The binder covered a patch of a Mycobacteriaceae glyoxalase where strands meet several loops, a surface rich in aromatic side chains and dotted with charged ones.

Target sequence: MSVVRVNFLPEFHFGDDAVLLTVDGDGLKTFMSALEQAMRTDSSQLLHDGVEHQFHIEPGTASAELSPGRVVWRLDAAKAAEIADDLAALSAPRDGGKTAGHFYVDMTTPADTLVISRDEYTDITYPWVSPPQTL

Starting design, a 75-residue minibinder: SSVREEVERYYRELLSSEEGRRFIEELARNYGESVEEIRRILREIFEELKRRGIPVYFDLDIDISVRAFLKKLRQ

Here is the predicted structure of the unmutated complex.
């Protein structure tokens, strides 16, 4: 099964919360395809491993709202393009055939930081933690 | 062992191993800082983690922490 996982990481050092998107190579392609479809048609959906990802392109937004079994991505066009560019960079060949890497994206809700991580600790699952604003 | 003791053990291993040295050098490159500055930042981070009882699971956790520290410092 390919990997597309989203976790809320509360108080992740120095009191900064973060959202972590973890993908492997196949999961990256799947997530990027759904995001790019939303960029063309203002919305898209992805069902992966029982989790529904909803994408909405909306002016002035940058959020990844998490609930059990669902992630709602609300991104303005510039933010969606930034994330798509980061995913494309992670998919590109790198020195020594290395595939692991990550990027940081400034977001607003539920945390100021989204971490986009490929092939880093994909066999490890963080415990589920509900963000305070999505209860 | 306590979370504080585990955090201290992780920190000592990070500073004393070849793998840890390479990781610190990568952090310095990635964030445009000297190795000495990264070591100083790591000391601040690990003292805070010990004080707060916050576990460290993986090197990604440390990378995220360094970024957060630099973001606050550069404000």
């Amino acid at each position: 099964m390919s990997v597309v996982r989203v976790n809320f990481l509360p108080e992740f050092h120095f009191g900064d919360d973060a959202v972590l998107l973890t993908v492997d190579g196949d999961g990256l392609k799947t997530f990027m395809s759904a995001l790019e479809q939303a960029m063309r048609t203002d919305s898209s959906q992805l069902l992966h491993d029982g989790v529904e990802h909803q994408f909405h392109i909306e002016p002035g937004t940058a959020s990844a709202e998490l609930s059990p079994g669902r992630v709602v991505w609300r991104l303005d066009a510039a933010k969606a393009a930034e994330i798509a560019d980061d995913l494309a960079a992670l998919s590109a060949p790198r020195d020594g055939g290395k595939t692991a890497g990550h990027f940081y994206v400034d977001m607003t809700t539920p945390a100021d930081t989204l971490v986009i991580s490929r092939d880093e600790y994909t066999d490890i699952t963080y415990p589920w933690v509900s963000p305070p604003q999505t209860l | 062992s306590s979370v504080r003791e585990e955090v201290e053990r992780y920190y000592r291993e990070l500073l004393s191993s070849e793998e840890g040295r390479r990781f610190i050098e990568e952090l310095a490159r990635n964030y445009g800082e000297s190795v000495e500055e990264i070591r100083r930042i790591l000391r601040e981070i690990f003292e805070e983690l010990k004080r707060r009882g916050i576990p460290v699971y993986f090197d990604l956790d440390i990378d995220i922490s360094v970024r957060a520290f630099l973001k606050k410092l550069r404000q």

The target's strands presented His102, Tyr104, Thr113 and Val115, while its loops presented Phe12, His13, Phe14, Glu120 and Tyr121. The binder's third helix lay against target His13 and Phe14, and its fourth reached across to the strands. All structures and outcomes here were model predictions, untested by experiment. Each mutant was made from, and compared with, the best design so far, called the template.

## Mutant 1: position 49

Bearing the leucine 49 to phenylalanine change, the binder was predicted to bind much more strongly. On the third helix, leucine had touched only target His13, whereas phenylalanine also reached Phe14, plausibly because a broad ring suits two neighbouring aromatic groups. Hydrogen bonding to target His13 also shifted: binder Asp61 used its side chain instead of its backbone, and binder Ser65 let go. This mutant became the template.

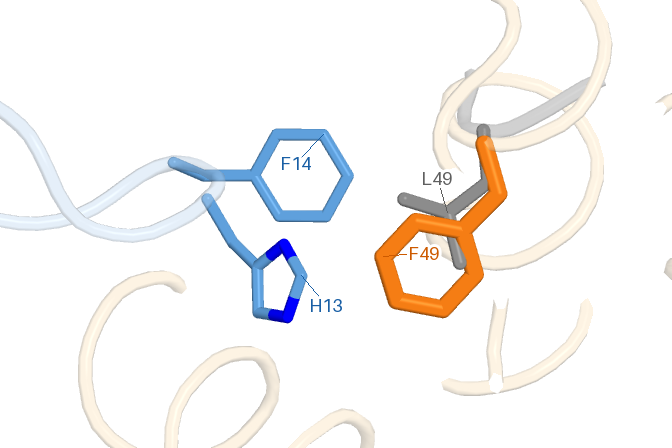
Leucine 49 to phenylalanine beside target His13 and Phe14, with the old side chain gray, the new one orange and target residues blue. Throughout, dashed lines are the polar contacts of just the one model drawn; the discussion ignores those that don't recur across predictions.

## Mutant 2: position 67

The predicted outcome for arginine 67 to alanine, against the template, was a large loss. Arginine, on the fourth helix, had lain against target Tyr104, and the mutant could not be placed reliably. Alanine was probably too short to cover that ring.

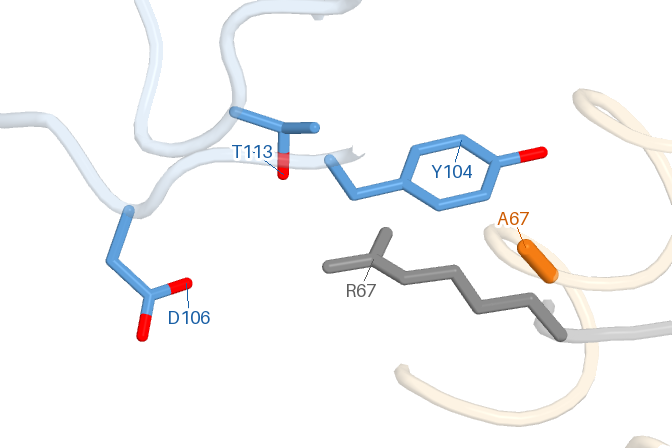
Arginine 67 to alanine, near target Tyr104 and Thr113.

## Mutant 3: position 63

Aspartate 63 to glutamine in the binder was expected to lower affinity sharply. This fourth-helix aspartate had both touched and hydrogen-bonded to target Tyr104. No dependable complex emerged with glutamine, suggesting that a longer, neutral side chain was a poor substitute despite being polar.

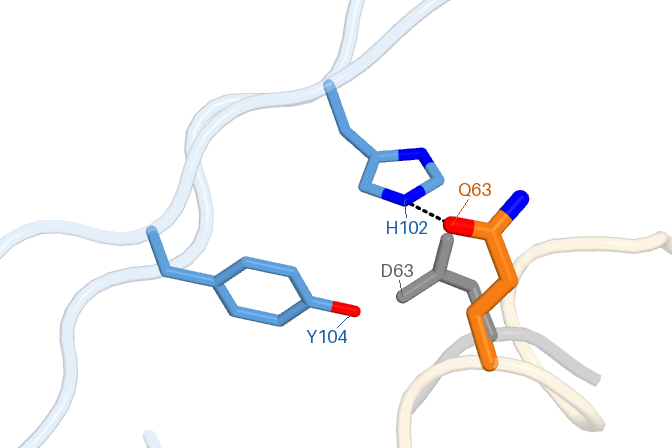
Aspartate 63 to glutamine, near target His102 and Tyr104.

## Mutant 4: position 64

The binder bearing isoleucine 64 to alanine was modelled as engaging the target more tightly than the template did. This fourth-helix position kept its contact with target Phe12 and its backbone hydrogen bond to Tyr104, but traded packing against Tyr104 for His13. Binder Ile54 replaced Ile45 against target Phe14, and binder Pro55 reached target Pro127. Less bulk may have let the helix settle better. The change was carried forward.

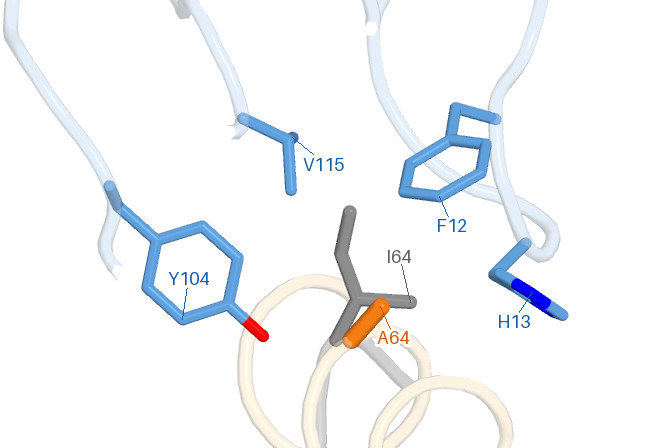
Isoleucine 64 to alanine, among target Phe12, His13, Tyr104 and Val115.

## Mutant 5: position 57

The predicted consequence of tyrosine 57 to arginine was essentially preserved binding. This loop tyrosine had rested on target Tyr121 and Ile124, while arginine only grazed Ile124, so the ring's contacts seemed dispensable. The template kept tyrosine.

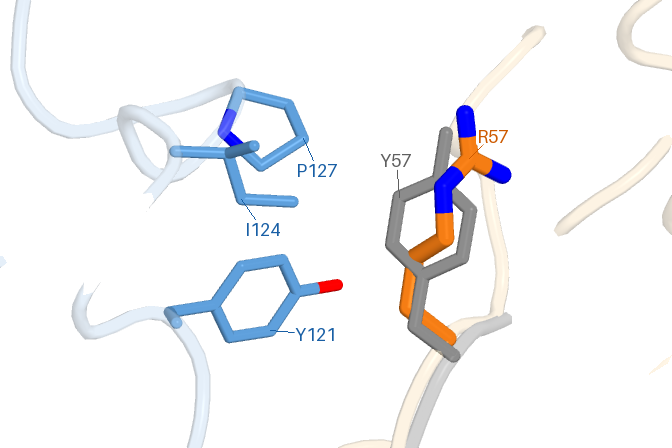
Tyrosine 57 to arginine, near target Tyr121 and Ile124.

## Mutant 6: position 61

Given aspartate 61 to glutamate, the model expected greatly diminished binding. From the fourth helix, aspartate had touched and hydrogen-bonded to both target His13 and Tyr121; glutamate yielded no trustworthy arrangement. Since the charge was unchanged, the extra methylene probably spoiled a close geometric fit.

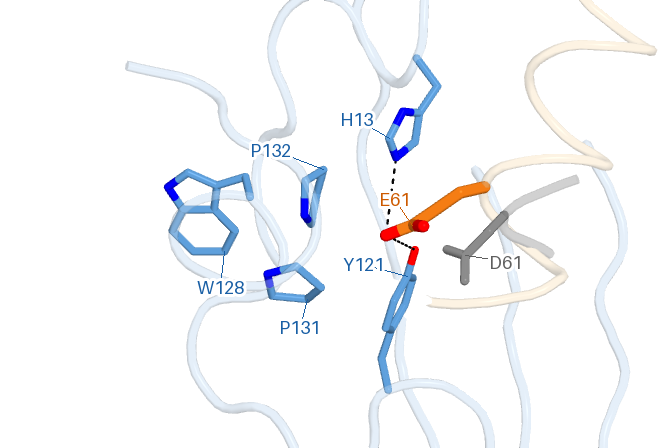
Aspartate 61 to glutamate, near target His13, Tyr121 and Trp128.

## Mutant 7: positions 31 and 63

Bearing tyrosine 31 to phenylalanine and aspartate 63 to tyrosine, the binder was predicted to bind much less strongly. Binder Tyr31, on the second helix, had only brushed target Tyr104, to which binder Asp63 had hydrogen-bonded. The mutant's placement was uncertain. Losing aspartate was the likelier cause, although neither change was tested alone.

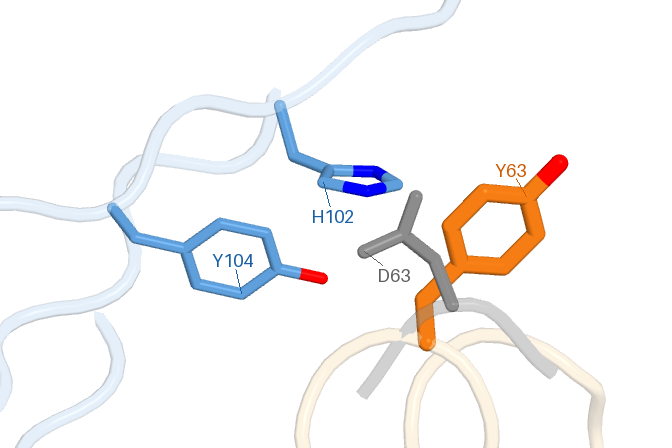
Aspartate 63 to tyrosine, near target His102 and Tyr104.

## Mutant 8: position 58

Against the template, the computed outcome for phenylalanine 58 to serine was a wash. This loop position kept touching target Glu120 but lost Tyr121. Binder Leu60 picked up that tyrosine, perhaps compensating, though it lost its backbone hydrogen bond to target Glu120. The change was not retained.

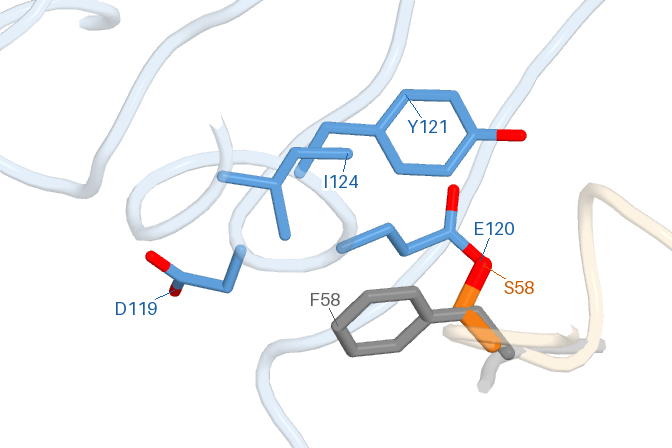
Phenylalanine 58 to serine, near target Glu120 and Tyr121.

## Mutant 9: positions 31 and 63

Tyrosine 31 to leucine, with aspartate 63 to tyrosine, was expected to lower affinity greatly. Both original residues had sat by target Tyr104, and again no reliable complex formed. Aromatic and aliphatic replacements at binder position 31 fared alike, which pointed to the shared change at 63 without proving it responsible.

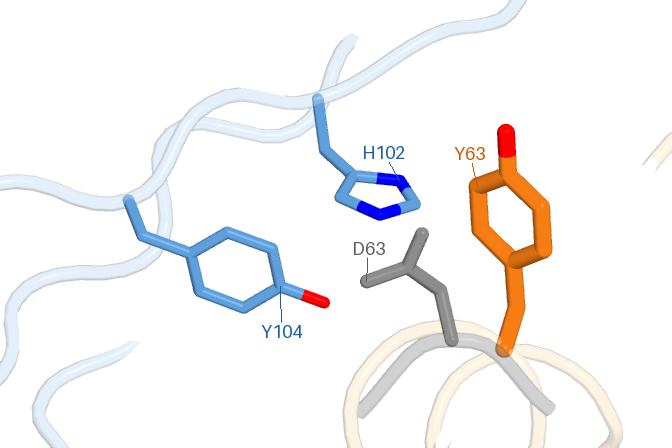
Aspartate 63 to tyrosine, beside target His102 and Tyr104.

## Mutant 10: position 60

The binder bearing leucine 60 to histidine was predicted to engage far less tightly than the template. Early in the fourth helix, leucine had nestled among target Phe12, His102, Val115 and Glu120. Histidine hydrogen-bonded to target Tyr104 and Glu120 but left Phe12 and Val115, and binder Asp59 lost its salt bridge to target Lys98. The new polar contacts apparently could not repay the lost hydrophobic packing and ion pair.

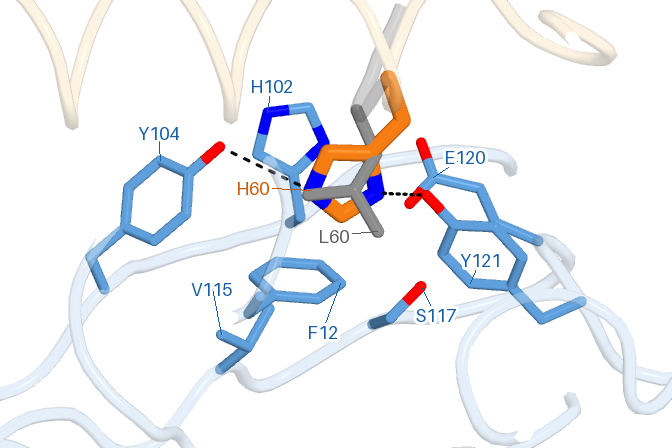
Leucine 60 to histidine, among target Phe12, His102, Tyr104, Val115 and Glu120.

## Mutant 11: position 49

The modelled consequence of phenylalanine 49 to valine was severely weakened binding. The ring had spanned target His13 and Phe14, and without it the binder found no convincing position. Short, branched valine probably lacked the reach, consistent with leucine also trailing phenylalanine.

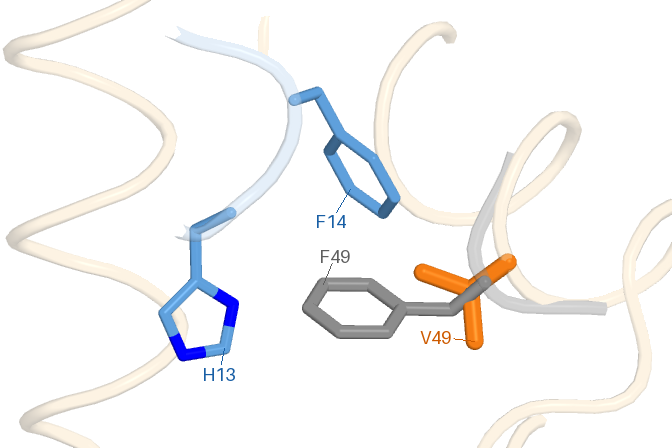
Phenylalanine 49 to valine, overlaid on the template's pose beside target His13 and Phe14.

## Mutant 12: position 52

Given arginine 52 to phenylalanine, the model expected much poorer binding. This third-helix arginine had leaned on target Phe14, and the mutant could not be positioned with confidence. A ring might have seemed a natural partner there, and the contacts did not explain the loss.

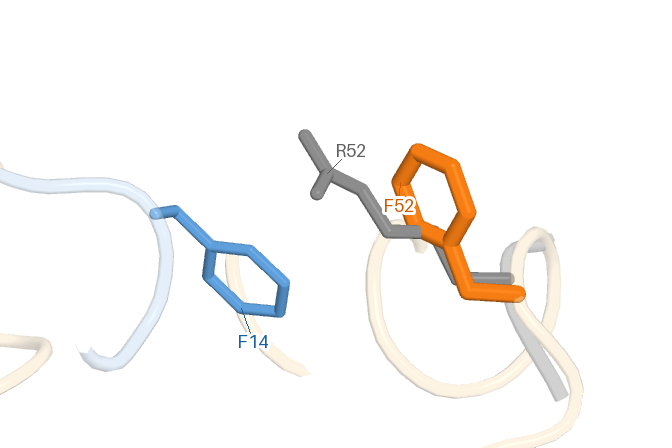
Arginine 52 to phenylalanine, overlaid on the template's pose beside target Phe14.

## Mutant 13: positions 64 and 67

Bearing alanine 64 to isoleucine and arginine 67 to glutamine, the binder was predicted to bind far less strongly. Alanine had fitted against target Phe12 and His13, and arginine against Tyr104; the mutant had no well-defined placement. Restored bulk at 64 and a shorter, neutral residue at 67 could both have contributed.

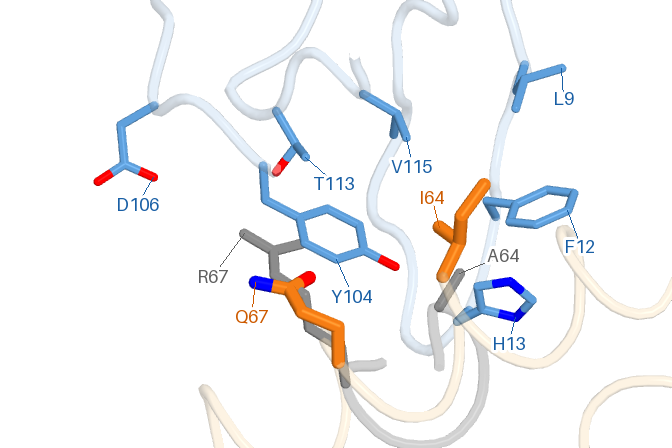
Alanine 64 to isoleucine and arginine 67 to glutamine, near target Phe12, His13 and Tyr104.

## Mutant 14: positions 10 and 54

The predicted outcome for tyrosine 10 to arginine with isoleucine 54 to methionine was a gain over the template. Position 10, on the first helix, made no lasting target contact either way. In the binder's loop, methionine kept isoleucine's contact with target Phe14 and added Trp128. Its flexible, sulfur-containing chain suits aromatic surfaces, but the pairing left the credit unresolved. Both changes entered the template.

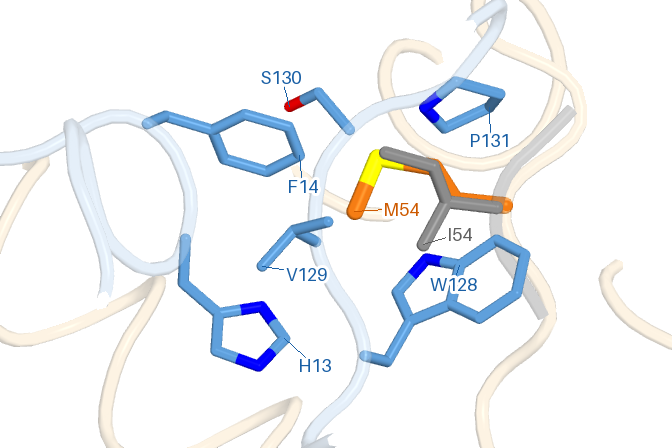
Isoleucine 54 to methionine, near target Phe14 and Trp128.

## Mutant 15: position 63

Aspartate 63 to serine was expected to lower affinity. Serine hydrogen-bonded to target His102 and Tyr104 but lost aspartate's packing against both. Together with the larger losses in the glutamine and tyrosine mutants, this suggested that the site favored aspartate's size, and perhaps its charge.

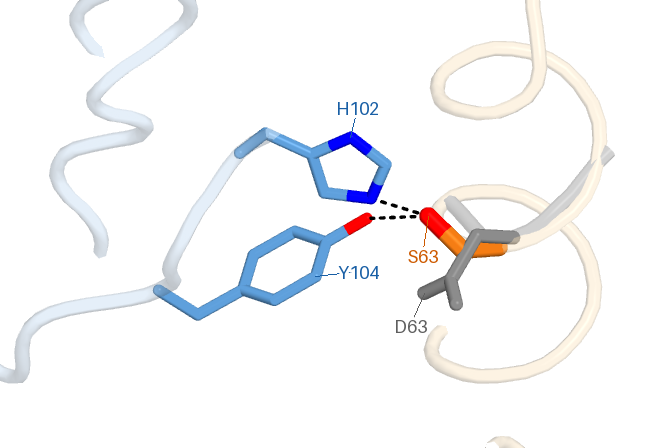
Aspartate 63 to serine, near target His102 and Tyr104.

## Mutant 16: position 64

The binder bearing alanine 64 to leucine was computed to engage far less tightly than the template. Like isoleucine, leucine pressed on target Phe12 and Tyr104 and lacked alanine's contact with His13. Binder Leu60 also lost target Phe12, so bulk here may have disturbed packing one helical turn away.

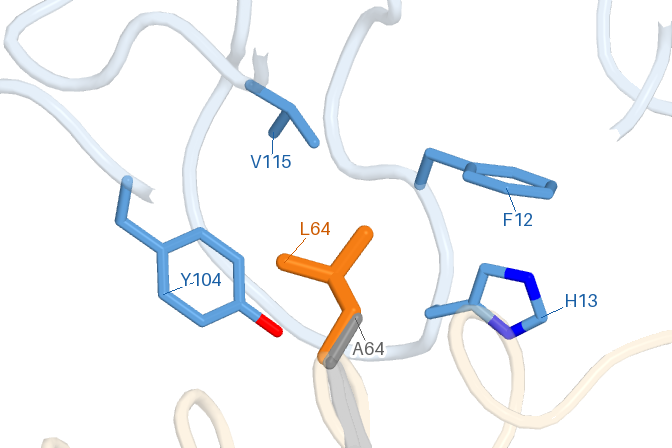
Alanine 64 to leucine, among target Phe12, His13, Tyr104 and Val115.

## Mutant 17: position 68

The predicted consequence of alanine 68 to leucine was weakened binding. On the fourth helix, alanine had skimmed target His13, Phe14 and Gly15. Leucine made fuller contact with the latter two, but binder Ser65 lost target Phe14, possibly through crowding. The template kept alanine.

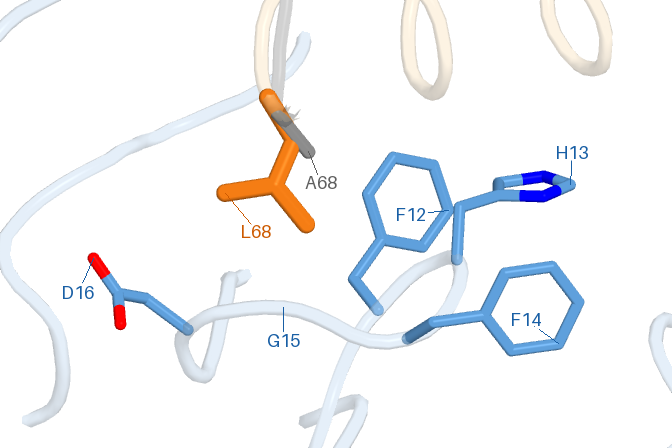
Alanine 68 to leucine, near target His13, Phe14 and Gly15.

## The resulting design

The best design was mutant 14, predicted to bind far more strongly than the start. It carried tyrosine 10 to arginine, leucine 49 to phenylalanine, isoleucine 54 to methionine and isoleucine 64 to alanine.

Final sequence: SSVREEVERRYRELLSSEEGRRFIEELARNYGESVEEIRRILREIFEEFKRRGMPVYFDLDIDASVRAFLKKLRQ

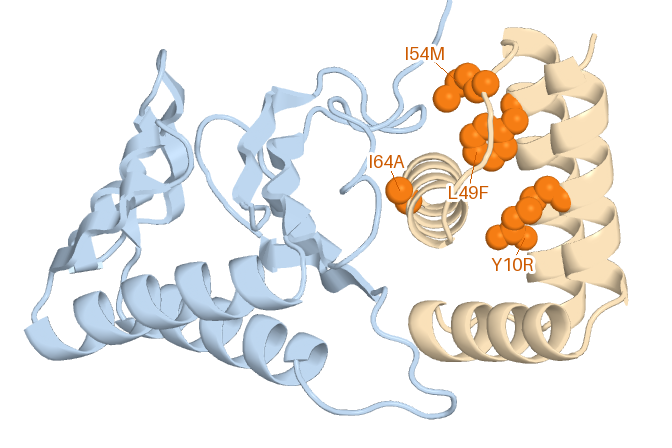
The final complex, with the target pale blue, the binder pale orange and side chains differing from the start as orange spheres.

For this target, the predictions favored a closely fitted fourth helix. It needed hydrophobic Leu60 against target Phe12, His102 and Val115; short, acidic Asp61 hydrogen-bonded to target His13 and Tyr121; and Asp63 and the long Arg67 against target Tyr104. Binder positions 64 and 68 did best kept small, as alanine.

Around target Phe14, they favored the binder's aromatic Phe49 and flexible Arg52, and possibly Met54, which also reached target Trp128. Binder positions 57 and 58 each tolerated losing a ring. The changes to avoid, by these predictions, were adding bulk at 64 or 68, resizing either aspartate, shortening 49 or 67, putting phenylalanine at 52, and trading hydrophobic packing at 60 for hydrogen bonds.